# Shaping a minibinder against a CheY-like protein

A lone phenylalanine, set in a loop between a proline and a glycine, is the only aromatic residue in this site on a CheY-like chemotaxis protein from Dyella. Nearby helices mix hydrophobic and acidic side chains. Every structure and binding effect described here is computed, and none has been measured.

Target sequence: MSAESPNADIGDQQPPRPRVLVVEDQDDVRAILCAMLEELGFEVMSAINADVAHALLAAGGRFDLLLTDVNMPGSFDGAQLAFLAREIDPNMMIVVASGRIDEAAGRLPADLSILRKPFGLEELVAVVGNRRHRPDEQASDVVA

Starting binder, 66 residues in three helices: SAANLSVAQRLKDLSQLLMGVYNGEPQMSIEGFEDFIEYLKESRARQAKPVAEIARRQLKEKRAAQ

Co-folded model of the target and the binder:
Amino acid sequence: MSAESPNADIGDQQPPRPRVLVVEDQDDVRAILCAMLEELGFEVMSAINADVAHALLAAGGRFDLLLTDVNMPGSFDGAQLAFLAREIDPNMMIVVASGRIDEAAGRLPADLSILRKPFGLEELVAVVGNRRHRPDEQASDVVA
Amino acid sequence: SAANLSVAQRLKDLSQLLMGVYNGEPQMSIEGFEDFIEYLKESRARQAKPVAEIARRQLKEKRAAQ
Repeated sequence: MSAESPNADIGDQQPPRPRVLVVEDQDDVRAILCAMLEELGFEVMSAINADVAHALLAAGGRFDLLLTDVNMPGSFDGAQLAFLAREIDPNMMIVVASGRIDEAAGRLPADLSILRKPFGLEELVAVVGNRRHRPDEQASDVVA
Repeated sequence: SAANLSVAQRLKDLSQLLMGVYNGEPQMSIEGFEDFIEYLKESRARQAKPVAEIARRQLKEKRAAQ
């Protein structure tokens, strides 16, 4: 008679953490954002540019959240990445970080959130933690 | 518990660090930044370990009661 039972099944049954892909070319910013999102309960992966992020998505990586900078070096930028990500998974939440919102606004897909740089914890939490996707608010800044 | 307060404080510290980087402020030092990130990773590991130990103990107690 076995003296030990497998107890890993019950001890390991926790709700899956939401997954985020952080796309940021500055090493210090990327590390800080990853740490913040881990503390907020996300399982975090990161990419140094849009090319790497696209490769992860194209290889079948699934994420609940994409947080990407707009202006990054590479074959394409974060705005192009946002369009590709929306095509790959229409249900993925997309957040774009930009220091120049007026330049980015016409180049982004609808139904995403924009974080104005500089931002901190309150702005990040408002987008990721209390999130109902509200593209109308972003689009309604455009006068009809 | 004090561990829960540490999460809130770690997030506030990370937010201040992020704002400093965005504003072009010199980091305290590259070593200080790396030490802070390592501290956060260690704090998270310590919190996860006690929760996992509690869950395993409760499972053993449940099996013994059955």

Each mutant makes two changes to the template, meaning the best binder so far. The first template is the starting binder, which has no reliable pose on the target.

## 1. Mutant Y22H/L59M

How does Y22H/L59M look for binding?

Prediction: Poor; binding deteriorates. Binder Tyr22 in helix 1 becomes a smaller, more polar histidine, and Leu59 in helix 3 a flexible methionine. Neither design docks convincingly, so contacts cannot explain the drop.

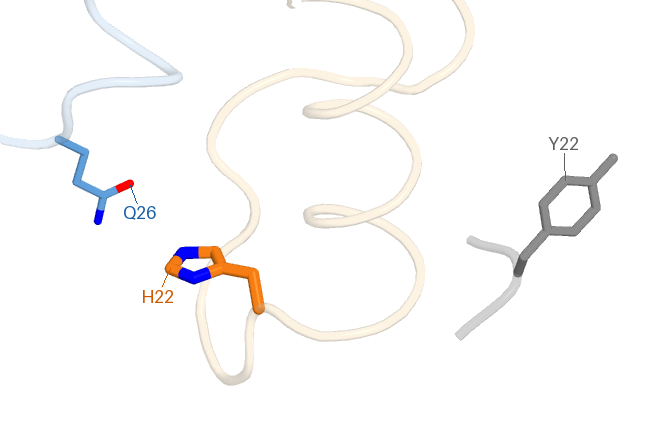
Y22H near target Gln26, with the old side chain gray, the new one orange and target residues blue. In every panel, a dashed line is a polar contact in that particular model; the text counts only contacts that most of the models share.

## 2. Mutant V7R/M19R

Would the binder bind better or worse after V7R/M19R?

Prediction: Neither; it should be similar. Two hydrophobic residues in binder helix 1 become arginines. Their charge might suit an acidic site, but the pose remains uncertain and the template stands.

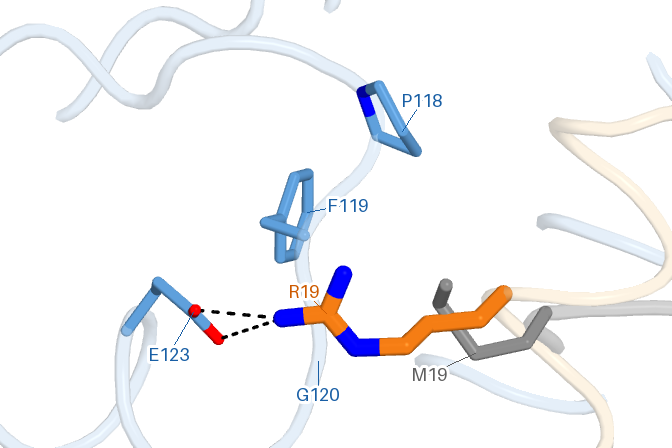
M19R with target Pro118, Phe119, Gly120 and Glu123.

## 3. Mutant V7H/L18W

What verdict would you give V7H/L18W for binding the target?

Prediction: Unfavourable; binding goes down. Binder helix 1 gains an imidazole at 7 and a bulky indole at 18. Tryptophan needs far more room than leucine, but without a dependable pose, crowding is only a guess.

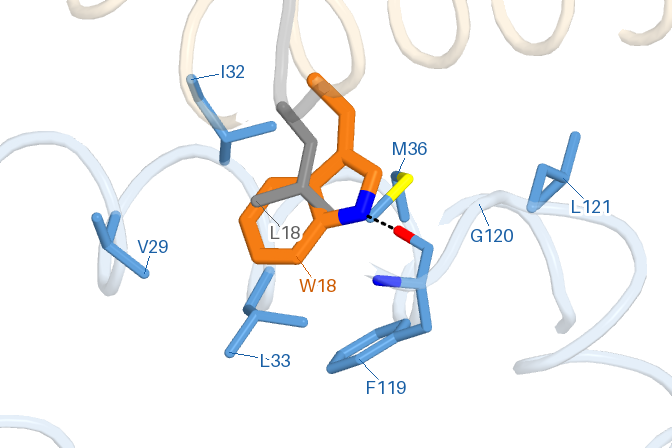
L18W with target residues including Val29, Ile32, Met36 and Phe119.

## 4. Mutant L11N/L17R

How does binding look with L11N/L17R?

Prediction: Poor; it weakens. Two leucines in binder helix 1 turn polar, and asparagine is also a weak helix former. Lost hydrophobic surface may matter, though no trustworthy contacts show it.

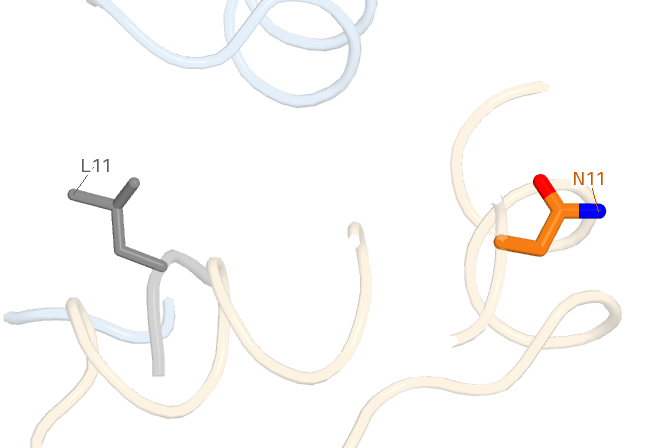
L11N, with no target residue close enough to draw.

## 5. Mutant L40Y/R63L

Is binding better or worse after L40Y/R63L?

Prediction: Neither; it stays about level. Binder helix 2 gains an aromatic ring, and helix 3 swaps a positive charge for leucine. The binder still finds no settled position, and neither change is kept.

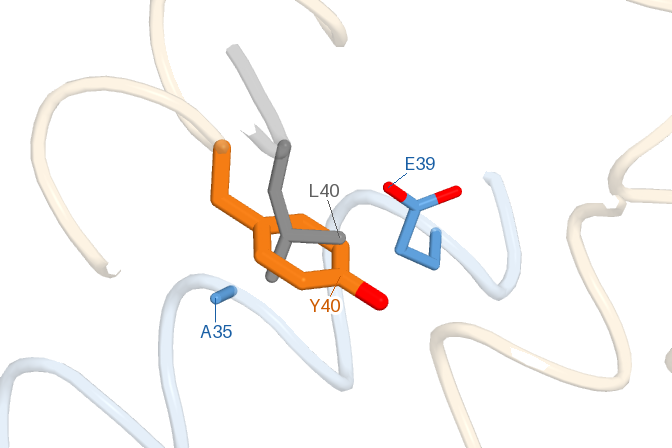
L40Y with target Ala35 and Glu39.

## 6. Mutant L17Y/L18R

What is your verdict on L17Y/L18R?

Prediction: Unfavourable; binding falls. Adjacent leucines in binder helix 1 give way to a larger ring and a charge. Either could hinder hydrophobic packing, but both designs are too uncertainly placed to tell.

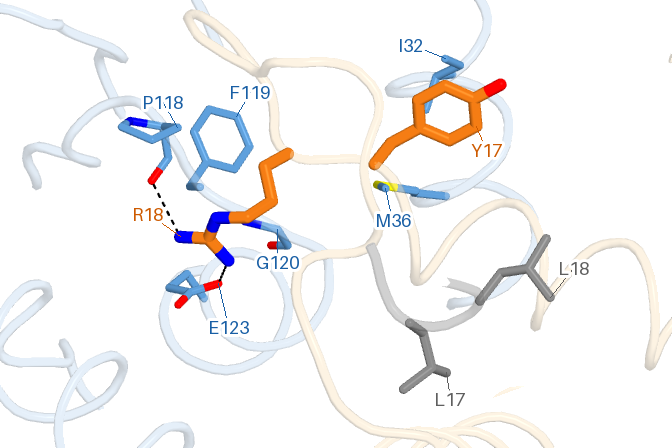
L17Y and L18R with target residues including Ile32, Met36 and Phe119.

## 7. Mutant L17H/R63L

How does L17H/R63L look for binding?

Prediction: Promising; binding improves greatly. A confident pose appears. Binder His17 in helix 1 rests on target Ile32, and Leu63 in helix 3 meets target Asn91.

R63L made little difference alongside L40Y, so the gain may depend on its companion, but neither change is tested alone. Both carry forward into the new template.

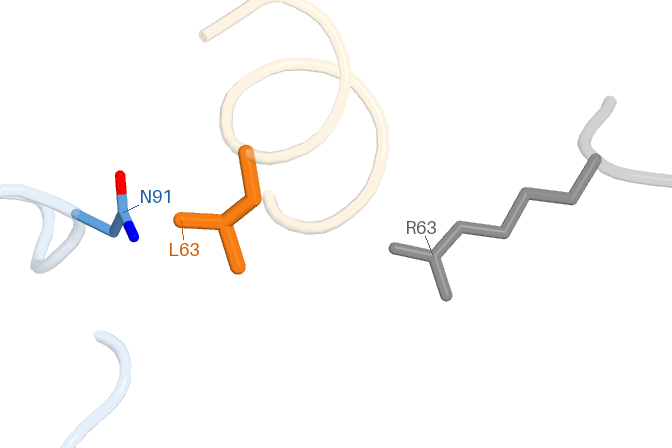
R63L with target Asn91.

## 8. Mutant V7R/M19R

On this template, would binding be better or worse after V7R/M19R?

Prediction: Much worse. In the template, binder Met19 lies against the target loop of Pro118, Phe119 and Gly120, while Val7 only grazes target Glu39. With the arginines, the pose becomes unreliable.

A charge plausibly suits that nonpolar loop less than methionine does. The same pair looked harmless in mutant 2, perhaps because there was no defined interface to lose.

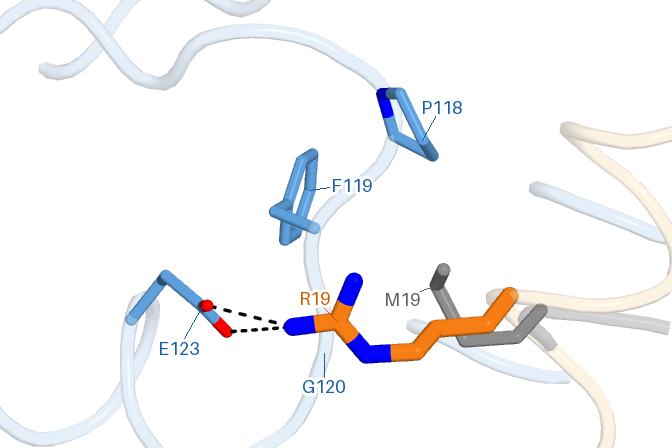
M19R beside target Pro118, Phe119, Gly120 and Glu123.

## 9. Mutant V7R/E42V

What verdict would you give V7R/E42V?

Prediction: Unfavourable; binding drops sharply. Binder Val7 brushes target Glu39, and Glu42 in binder helix 2 has no lasting target contact, yet the mutant loses its confident pose.

These sparse contacts do not explain the result. V7R is shared with mutant 8, which raises suspicion without isolating it.

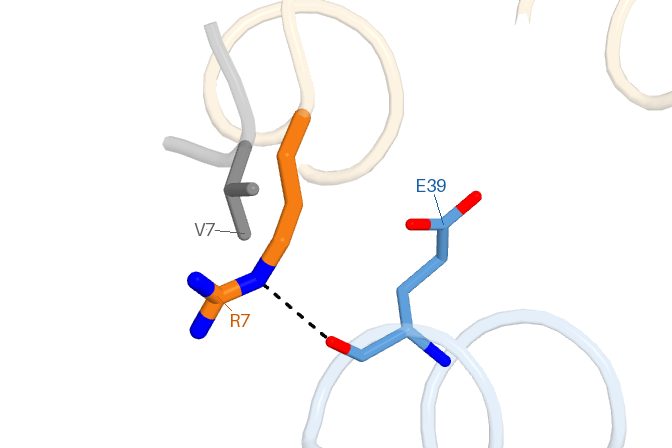
V7R with target Glu39.

## 10. Mutant H17L/P50A

How does binding look with H17L/P50A?

Prediction: Promising; it improves by a wide margin. Binder position 17 returns to leucine and still contacts target Ile32, a natural hydrophobic partner. Binder Pro50 in helix 3 had no stable contact, whereas Ala50 just reaches target Ala31.

The pose shifts. Binder Arg46 gains a hydrogen bond to the backbone of target Val44, Gln47 meets target Cys34, and Ile54 meets target Asp28. Three packing contacts go: binder Met19 with target Phe119, Val21 with target Ile32, and Phe33 with target Ala31.

Alanine restores the backbone NH that proline lacks and may let helix 3 settle differently, though the two changes cannot be separated. This mutant becomes the template, retaining Leu63.

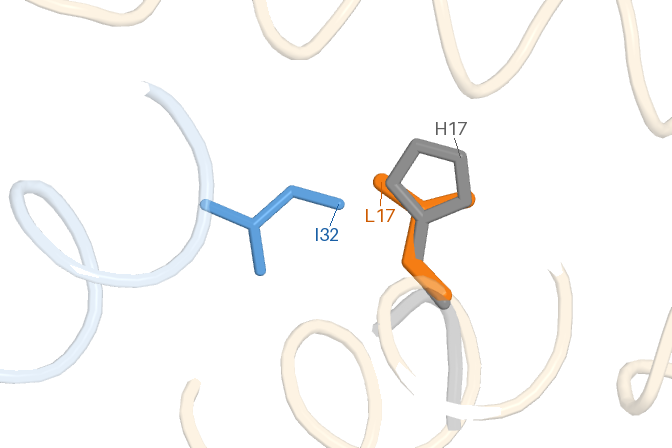
H17L with target Ile32.

## 11. Mutant L14R/L17F

Would the binder bind better or worse after L14R/L17F?

Prediction: Far worse. In helix 1, binder Leu14 nestles against target Ile32, Ala35 and Met36, and Leu17 also covers Ile32. The mutant has no dependable pose. Burying arginine in this greasy patch is probably costly, and phenylalanine may add crowding.

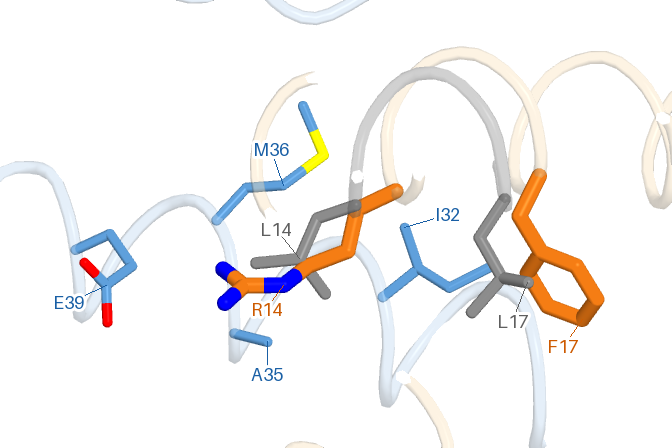
L14R and L17F with target Ile32, Ala35, Met36 and Glu39.

## 12. Mutant V21I/A45K

What is your verdict on V21I/A45K?

Prediction: Unfavourable; binding goes down steeply. Binder Val21 in helix 1 sits against target Asp28, whereas Ile21 only skims target Asp28, Val29 and Ile32. Binder Met19 regains target Phe119. Binder loop position 45 makes no persistent contact as alanine or lysine.

One extra carbon may spoil a close fit, but the lysine could also disturb the loop.

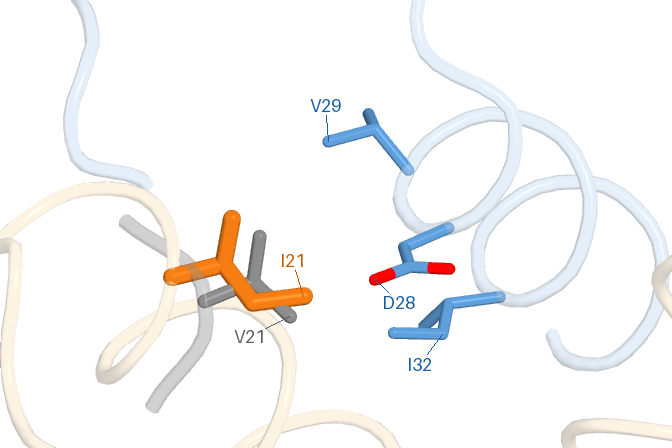
V21I with target Asp28, Val29 and Ile32.

## 13. Mutant R46E/R57A

How does R46E/R57A look for binding?

Prediction: Very poor; binding deteriorates markedly. Binder Arg46, in a loop, forms a salt bridge with target Glu38 and hydrogen-bonds to the backbone of target Val44. Binder Arg57 in helix 3 pairs with target Asp28.

The mutant cannot be placed reliably. Both salt bridges lose their positive partner, and glutamate at 46 would probably repel target Glu38.

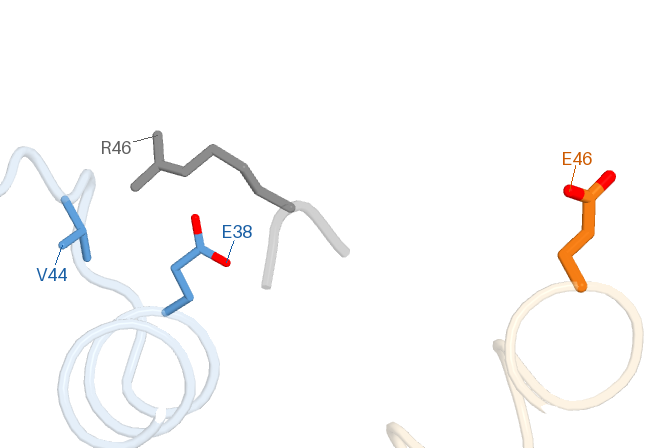
R46E with target Glu38 and Val44, the mutant laid onto the template's pose.

## 14. Mutant F33I/A52L

Is binding better or worse after F33I/A52L?

Prediction: Neither; it should be similar. Binder positions 33 in helix 2 and 52 in helix 3 hold no steady contact with the target before or after. Both stay hydrophobic, which may help explain the tolerance. The template is unchanged.

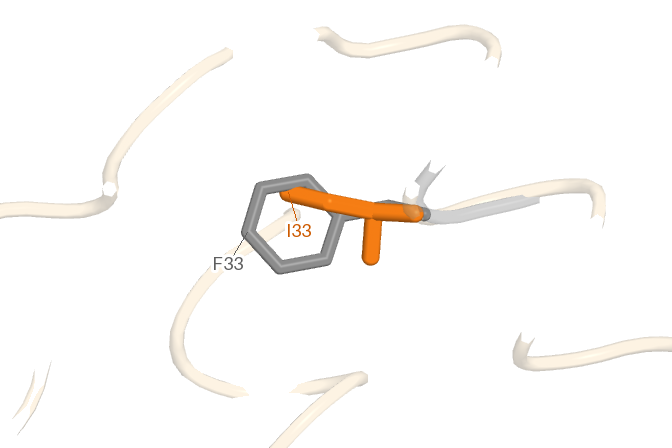
F33I, with no target residue near enough to draw.

## 15. Mutant V7K/I54Y

What verdict would you give V7K/I54Y?

Prediction: Unfavourable; binding falls a long way. Binder Lys7 grazes target Glu39, as valine did. Binder Ile54 packs against target Asp28 and Ile32, but Tyr54 lies elsewhere, against target Met45, Leu56 and Gly61, hydrogen-bonding to the backbones of the last two.

Binder Leu18 and Met19 pick up target Phe119, while Leu18 loses target Val29 and Val21 loses target Asp28. Tyrosine may be too large for the original spot, and its new hydrogen bonds apparently do not compensate.

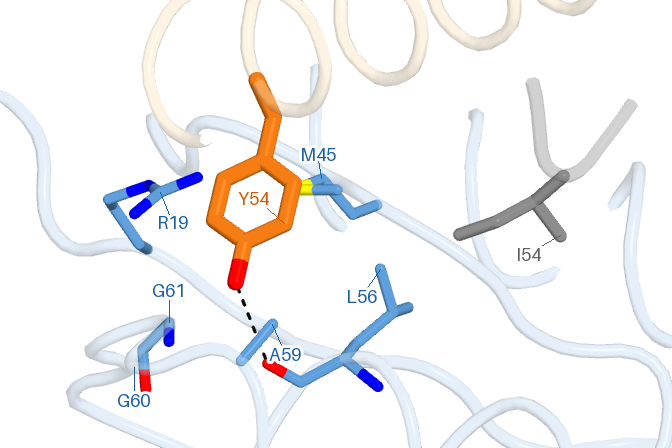
I54Y with target residues including Met45, Leu56 and Gly61.

## 16. Mutant S15D/A52L

How does binding look with S15D/A52L?

Prediction: Unremarkable, with binding essentially unchanged. Like serine, binder Asp15 in helix 1 touches target Leu121 and hydrogen-bonds to its backbone. Binder position 52 again stays out of the interface.

Binder Leu18 gains target Met36, while Met19 loses target Pro118 and Tyr22 loses target Phe119. Either small polar side chain seems able to supply the hydrogen bond, and the template keeps Ser15 and Ala52.

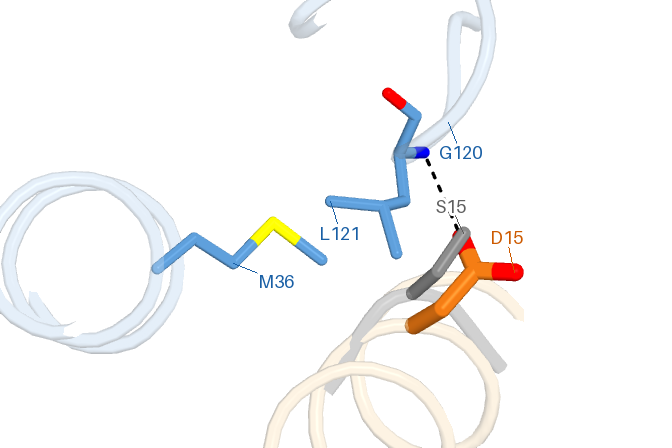
S15D with target Met36, Gly120 and Leu121.

## 17. Mutant L14Q/Y39S

Would the binder bind better or worse after L14Q/Y39S?

Prediction: Considerably worse. Binder Leu14 covers target Ile32, Ala35 and Met36, while Tyr39 in binder helix 2 only brushes target Glu39. The mutant no longer docks convincingly.

Together with mutant 11, this suggests that position 14 needs a hydrophobic side chain, although losing the tyrosine could also loosen the binder's fold.

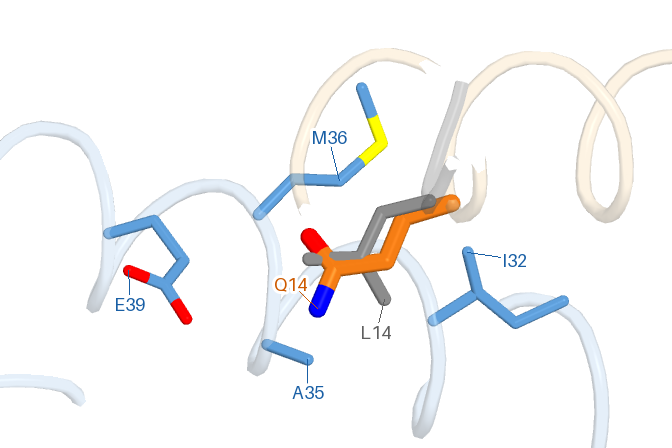
L14Q with target Ile32, Ala35, Met36 and Glu39.

## 18. Mutant R10L/L11S

What is your verdict on R10L/L11S?

Prediction: Unfavourable; binding declines sharply. In helix 1, binder Arg10 leans on target Glu39 and forms a salt bridge with it. Binder Leu11 fits among target Met36, Glu39, Leu40 and Leu121.

No confident pose remains. Leucine cannot pair with an acid and serine is probably too small and polar to fill the hollow, so both changes may contribute.

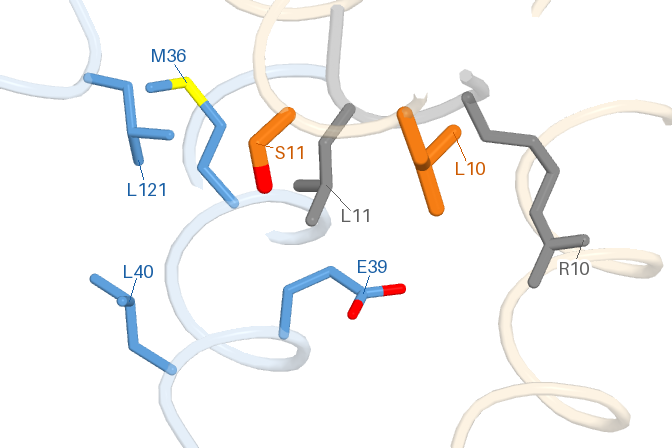
R10L and L11S with target Met36, Glu39, Leu40 and Leu121.

## What this target wants from a binder

The best design is mutant 10, with a confident interface and far better predicted binding than the start. Because Leu17 was restored, it differs only by P50A/R63L.

Final sequence: SAANLSVAQRLKDLSQLLMGVYNGEPQMSIEGFEDFIEYLKESRARQAKAVAEIARRQLKEKLAAQ

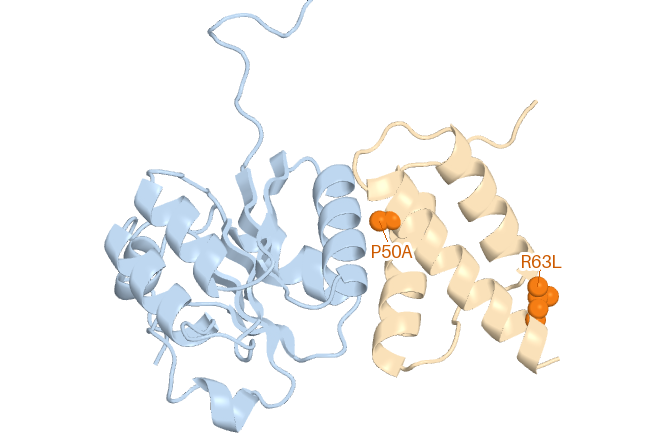
The final complex, with the target pale blue, the binder pale orange and the side chains changed by P50A/R63L as orange spheres.

The predictions favor a hydrophobic face on binder helix 1. Leu11, Leu14, Leu17 and Leu18 cover the target patch of Val29, Ile32, Ala35, Met36, Leu40 and Leu121. Binder Met19 and Tyr22 reach the target loop around Pro118, and a small polar residue at binder position 15 bonds to the backbone of target Leu121.

They also favor positive partners for the target's acids: binder Arg10 for Glu39, Arg46 for Glu38 and Arg57 for Asp28. Compact binder Val21 and Ile54 sit against target Asp28, and binder Gln47 against target Cys34 and Ala35. Ala50 and Leu63 are worth keeping, although neither is a main contact in the final model.

Since every change comes in a pair, the cautions are inferences. The predictions argue against polar residues at binder positions 11 and 14, arginine at 19, extra bulk at 21 or 54, and removing the salt-bridging arginines. Binder position 7 also deserves care despite its light contact, while 33 and 52 tolerate the hydrophobic swaps tried.